# A nanobody against a CDI immunity protein

The target was a CDI immunity protein domain-containing protein from Bacillaceae.

Target sequence: MQKIVELFHDIDCTLSPMISFYSALSDQKFLKVLHYFSEETGYGNEYYTCTFSGDLEPWEEGYVENGIEFLDGTGDTDKSVIVDYETFLTYLHKICHVYMEDHAHDKEKVMALLHKIKQNHSNED

Starting nanobody, numbered sequentially rather than by an antibody scheme: QVQLQESGGGLVQPGGSLRLSCAASGFTFRLNSMYWVRQAPEKGLEWVSTISGRSGSTYYKESVKGRFTVSRDNAKNTLYLQMNSLKPEDAAQYYCATRAFSGDGPRGYYRGQGTQVTVSS

This is the structural model for those sequences.
Amino acid sequence: MQKIVELFHDIDCTLSPMISFYSALSDQKFLKVLHYFSEETGYGNEYYTCTFSGDLEPWEEGYVENGIEFLDGTGDTDKSVIVDYETFLTYLHKICHVYMEDHAHDKEKVMALLHKIKQNHSNED
Amino acid sequence: QVQLQESGGGLVQPGGSLRLSCAASGFTFRLNSMYWVRQAPEKGLEWVSTISGRSGSTYYKESVKGRFTVSRDNAKNTLYLQMNSLKPEDAAQYYCATRAFSGDGPRGYYRGQGTQVTVSS
Repeated sequence: MQKIVELFHDIDCTLSPMISFYSALSDQKFLKVLHYFSEETGYGNEYYTCTFSGDLEPWEEGYVENGIEFLDGTGDTDKSVIVDYETFLTYLHKICHVYMEDHAHDKEKVMALLHKIKQNHSNED
Repeated sequence: QVQLQESGGGLVQPGGSLRLSCAASGFTFRLNSMYWVRQAPEKGLEWVSTISGRSGSTYYKESVKGRFTVSRDNAKNTLYLQMNSLKPEDAAQYYCATRAFSGDGPRGYYRGQGTQVTVSS
């Protein structure tokens, strides 16, 4: 969703791996990504990744004990950020609204998935 | 399709050496961390060693430090485990494993069929 860069260009540059992940994500894949997020499961490829703690075993490299990691592997060196769940939800909520502006038919699906993602956090797992 | 094929297992005496190999295909080998894991009879899978994809850093289970050396040849898409000073407790089926993307989606966990290491007195 290419608008993402414009909407968040004034925000903390340490969040750039997260912004890049959503910017590179095609609109056609957005609902699938939300579905994985609702199951606390990451998504990605060799260029952009989102990693939840349950994606890896504690002995595996890149294991995220607390928070959600976004990694941008497109440059000479990897750039990453680990965000807490509150920050993750804040930006995801905004990005869902950007998606729904161009995909009003998907509004009920998006809101249902977003509600589930919010509930996963409310138990302070 | 991600494929991992181990080889180089066998029978050795205590104190002996073996070198395991793992041929890999179907993913970008040099970018992915690779793992050696093992399973002895009546036991679960046990992590043995890690080698990082990008950095090449190596990590070992405490009981094998100083005896085992993990390495990789990114040009040949091959992972190695040099095992020296083998003990009876090292006898197991040895597997190479990775967490890799084979396209867009969640990571997949991949493990080969394994190669048997037997240490007999």

All structures and changes in binding described here were predicted, not measured.

## CDR3 and the target's Lys29 and Gly44

D104M made predicted binding weaker. In the binder's CDR3, Asp104 had formed a salt bridge with target Lys29 and a hydrogen bond to target Asn45. Methionine lay against target Tyr43, Gly44 and Asn45 but made neither polar interaction, which suggested that nonpolar contact was a poor exchange for the carboxylate. The starting design remained the baseline.

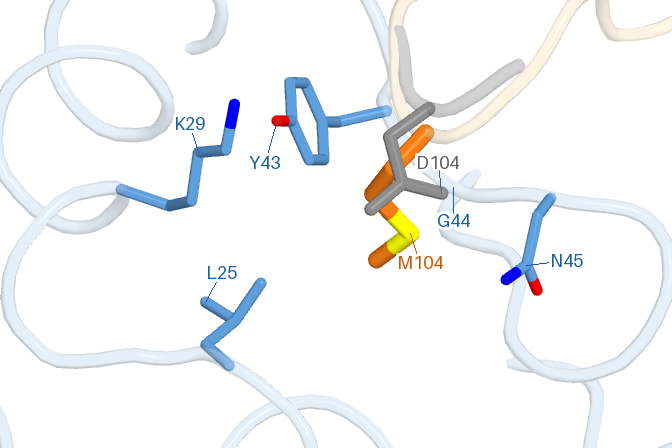
D104M, with the old side chain in gray, the new one in orange and target residues, including Lys29, Tyr43 and Asn45, in blue. Each close-up shows one of several predicted models, with close polar atoms joined by dashes; the text counts only contacts that most of the models share.

With R99K and G105R, both in CDR3, the modelled association deteriorated sharply. Binder Arg99 had paired with target Glu60 and hydrogen-bonded to the backbone of target Asp55, while binder Gly105 had shared a backbone hydrogen bond with target Gly44. The mutant could not be placed reliably on the target, so neither edit could be singled out.

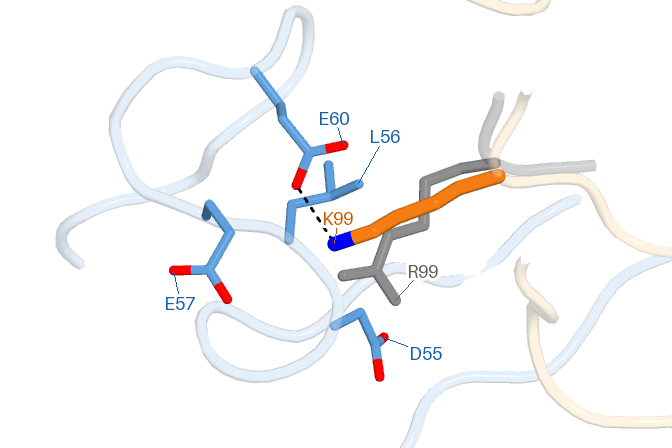
R99K, with target Asp55, Leu56 and Glu60.

## Around the target's Glu61 and Asn45

After S52Y, the binder showed a loss in predicted affinity relative to the baseline. Its Ser52, in CDR2, had hydrogen-bonded to target Glu61. Tyrosine merely leaned on that glutamate, and nearby binder Arg54 lost its packing against target Asp78. The ring was probably too long to put its hydroxyl where serine's had been.

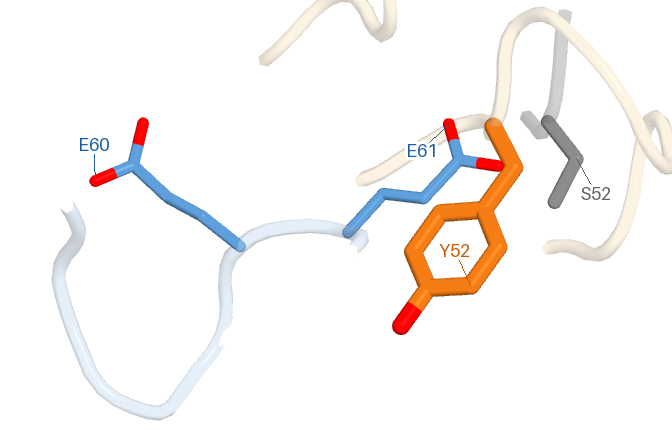
S52Y, with target Glu60 and Glu61.

As a variant of the baseline, the mutant carrying S33Y and D104L was computed to be a much weaker binder. The edits removed the CDR1 serine that bonded to target Glu61 and the CDR3 charge that paired with target Lys29. Either loss could have mattered, but no dependable model of the complex emerged.

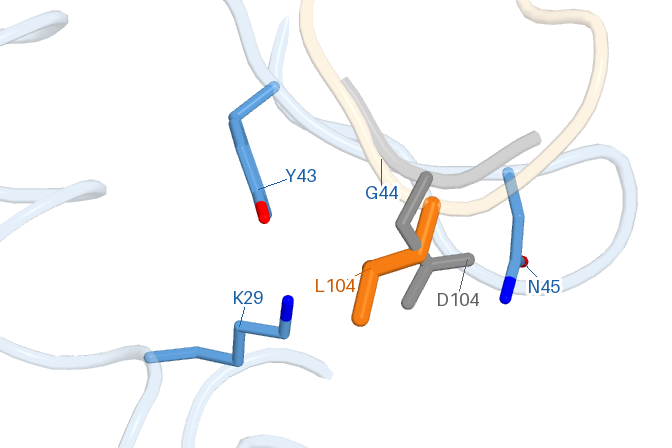
D104L, with target Lys29, Tyr43 and Asn45.

Versus the baseline, the G103N mutant was predicted to be the weaker binder. Gly103 in CDR3 had only grazed target Gly44 and Asn45, and asparagine found no stable partner. The nanobody shifted: its Arg30 gained a salt bridge with target Asp78, but its Ser33 lost the bond to target Glu61 and its Tyr35 stopped packing against target Glu60. Glycine may have allowed a loop shape that seated the rest of the interface.

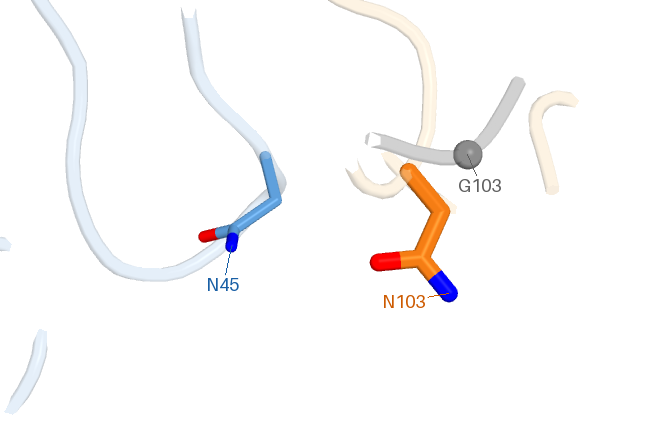
G103N, with target Asn45.

S52R weakened computed binding, even though the binder's new arginine replaced serine's hydrogen bond to target Glu61 with a salt bridge. Taken with the tyrosine result, this suggested that small size mattered more here than complementary charge.

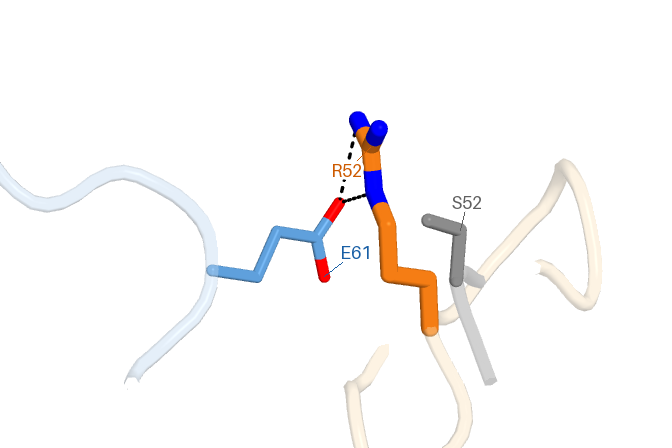
S52R, with target Glu61.

## CDR3 and the target's Glu60, Tyr43 and Thr51

With R99S and D104E, the predicted association improved, and this mutant became the baseline. Binder Ser99 hydrogen-bonded to target Glu60, giving up arginine's salt bridge and its contacts with target Asp55 and Leu56. Binder Glu104 kept the salt bridge to target Lys29 and hydrogen-bonded to target Tyr43 instead of Asn45. Binder Tyr109 also settled against target Trp59. Less bulk at 99 or longer reach at 104 could have helped, but neither edit was tried alone.

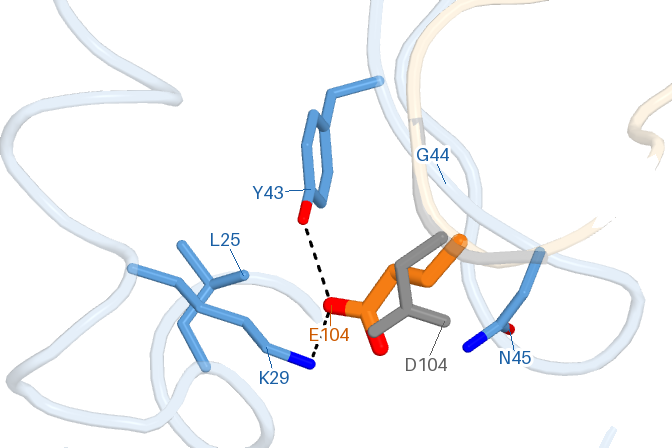
D104E, with target Lys29, Tyr43 and Asn45.

After R107L, the binder showed lower computed affinity than the new baseline. Leucine preserved this CDR3 position's contact with target Leu56 but could not replace arginine's hydrogen bond to target Thr51, a likely reason for the loss.

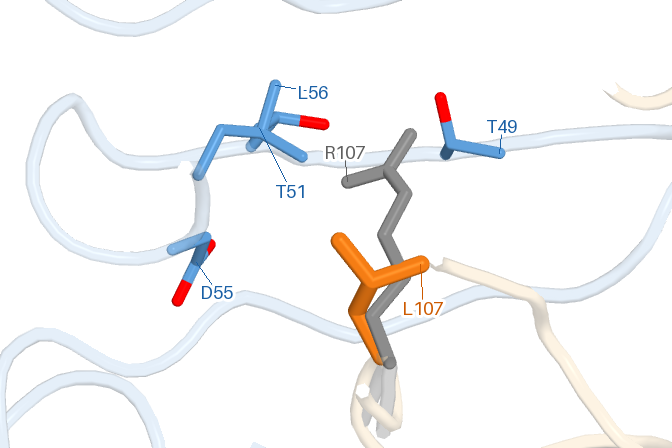
R107L, with target Thr51 and Leu56.

## CDR2 at the target's Glu61

As a variant of this baseline, S52Y was predicted to be a far weaker binder. Tyrosine rested on target Glu60 and Glu61, again without serine's hydrogen bond. Despite some new CDR2 contacts, binder Leu31 came away from target Glu46, binder Tyr35 lost its bond to the backbone of target Glu61, and framework Val37 left target Trp59. The extra bulk seemed to disturb contacts well beyond its own site.

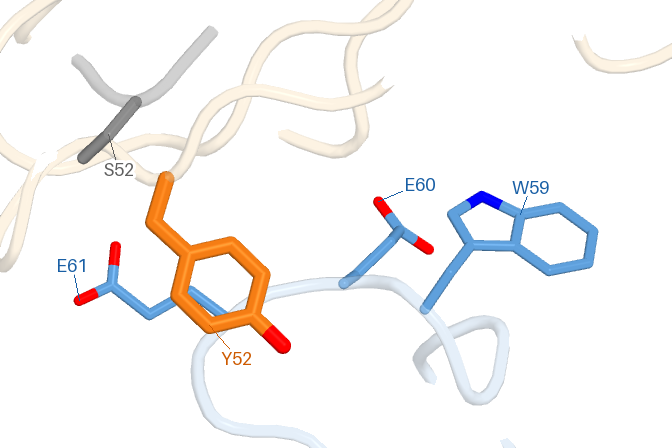
S52Y, with target Trp59, Glu60 and Glu61.

## Along CDR3

Versus the baseline, the P106A mutant was modelled as much the weaker binder. Alanine still touched target Tyr36, as proline had, but among several rearrangements binder Glu104 lost its salt bridge to target Lys29 and binder Phe101 left target Asn45. Proline restricts the backbone and had probably held its neighbours in position.

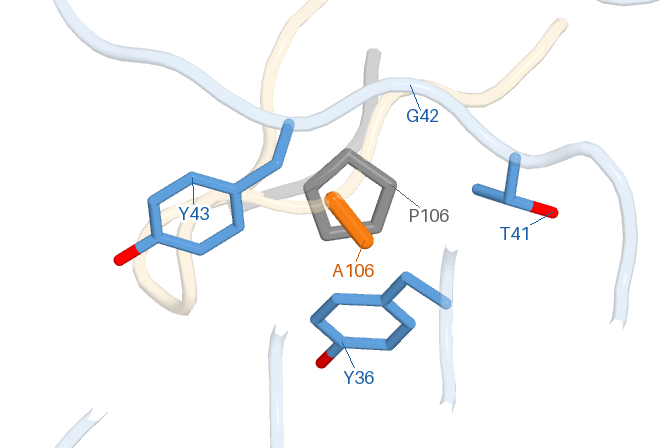
P106A, with target Tyr36, Thr41 and Tyr43.

S99I made predicted binding far weaker. Isoleucine could not make serine's hydrogen bond to target Glu60 and only brushed the target. Binder Tyr35 picked up a bond to that glutamate but lost its hold on target Trp59 and the Glu61 backbone. A branched, nonpolar side chain apparently suited this acidic spot poorly.

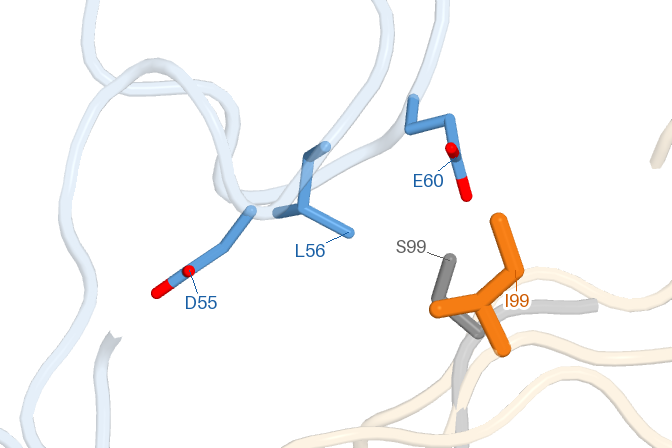
S99I, with target Asp55, Leu56 and Glu60.

With R107F, the computed association deteriorated greatly. Phenylalanine lay against target Gly42, Asp55 and Leu56 and added a backbone hydrogen bond to that glycine, yet like leucine it lost the bond to target Thr51. The contacts did not explain why the penalty was larger.

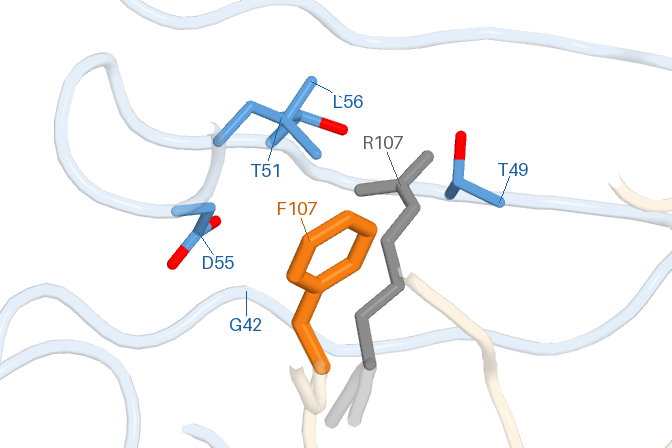
R107F, with target Gly42, Thr51, Asp55 and Leu56.

## CDR2 and CDR3 against the target's loops

After Y59F and E104I, the binder lost predicted affinity relative to the baseline. Position 59 in CDR2 scarcely reached target Glu61 with either ring. Binder Ile104 sat against target Tyr43 and Asn45 without glutamate's salt bridge or hydrogen bond. That echoed D104M, although a contribution from Y59F could not be excluded.

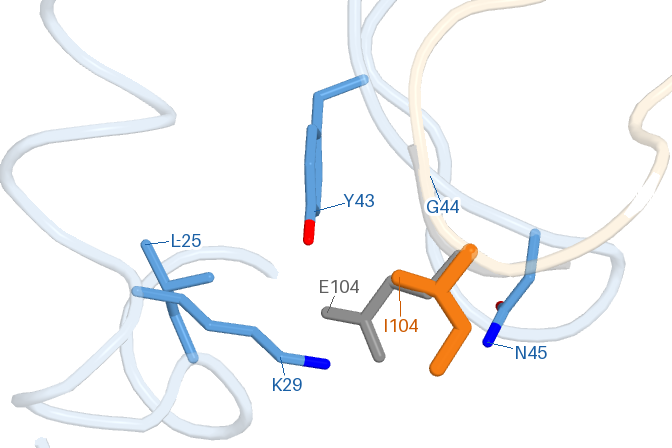
E104I, with target Lys29, Tyr43 and Asn45.

As a variant of the baseline, G53R was a stronger binder in the prediction, and it was carried forward. Gly53 in CDR2 had made only glancing contact with target Glu61. Arginine formed a salt bridge with target Asp78 and a hydrogen bond to the backbone of target Glu46. Binder Thr28 and Leu31 gained packing against target Glu46 and Tyr47 respectively, and binder Arg54 bonded to the backbone of target Gly73. The long, positive side chain seemed well suited to bridging these acidic loops.

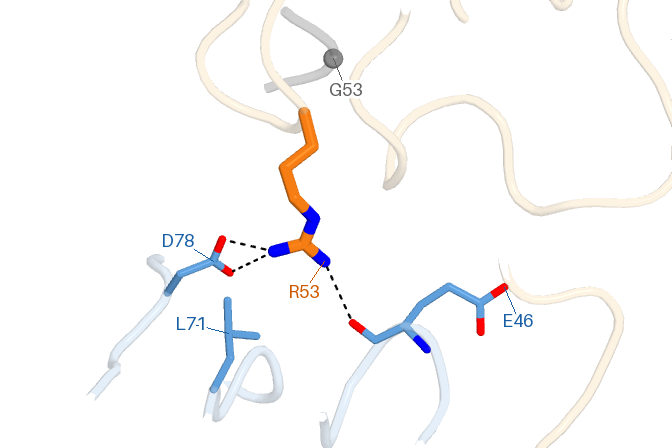
G53R, with target Glu46, Leu71 and Asp78.

Versus this updated baseline, the mutant with R53G and R107Y was predicted to bind far more weakly. Restoring glycine undid the contacts just gained. Binder Tyr107 spread over target Thr49, Thr51, Asp55 and Leu56 but lacked arginine's hydrogen bond. Both edits probably contributed.

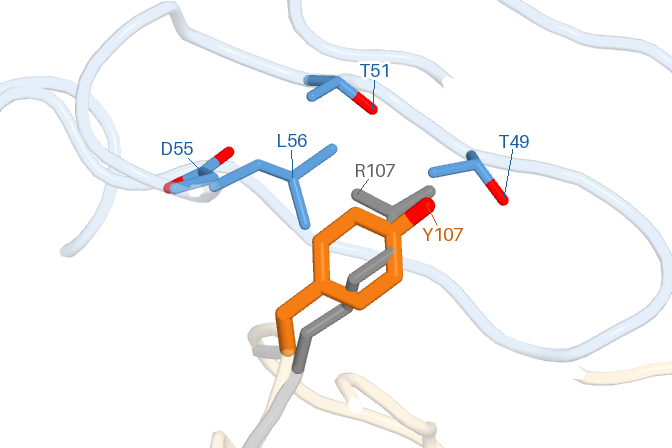
R107Y, with target Thr49, Thr51, Asp55 and Leu56.

S52K and G105L together made computed binding much weaker. They replaced the binder's serine at target Glu61 and its glycine at target Gly44 with larger residues. Crowding was plausible, but the modelled complex was too uncertain to show it.

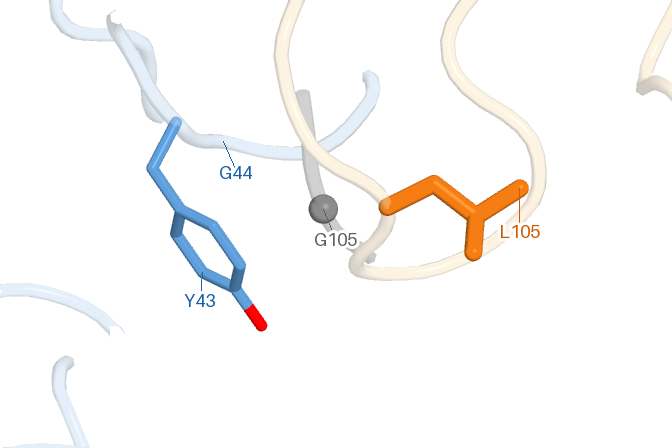
G105L, with target Tyr43 and Gly44.

## The whole interface

The best design carried G53R, R99S and D104E. It was predicted to bind far better than the starting nanobody, with a confidently modelled interface.

Final sequence: QVQLQESGGGLVQPGGSLRLSCAASGFTFRLNSMYWVRQAPEKGLEWVSTISRRSGSTYYKESVKGRFTVSRDNAKNTLYLQMNSLKPEDAAQYYCATSAFSGEGPRGYYRGQGTQVTVSS

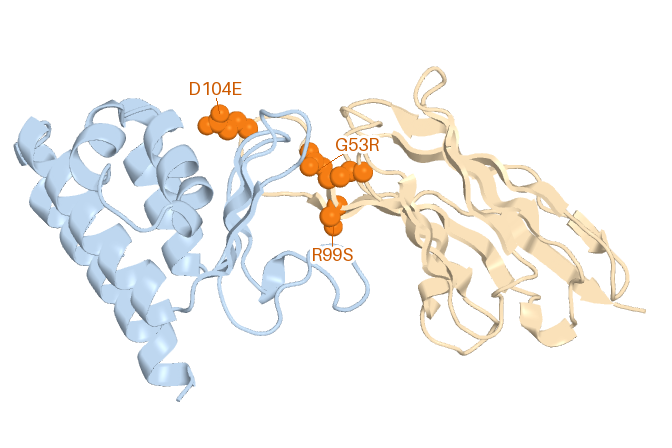
The final complex, with the target in pale blue, the binder in pale orange and the side chains changed by G53R, R99S and D104E as orange spheres.

In CDR2, the predictions favored arginines at 53 and 54 for target Asp78 and the nearby backbone, beside a small hydrogen-bond donor, Ser52, for target Glu61. Binder Ser33 and Tyr35 also held that glutamate, while binder Tyr35, Val37, Trp47 and Tyr109 provided a hydrophobic seat for target Trp59, though none of these was edited alone.

In CDR3, they favored a polar residue at 99 for target Glu60 and an acid at 104 for target Lys29, with serine and glutamate the best pair tried. They also favored keeping the binder's Gly103 and Pro106, probably for loop shape, and its Arg107 for target Thr51. Binder Phe101 and Gly105 lay against the target's Gly44 loop, but their individual importance went untested.

The predictions argued against bulk at binder position 52, even with a complementary charge, and against trading the polar bonds at 99, 104 or 107 for hydrophobic contact.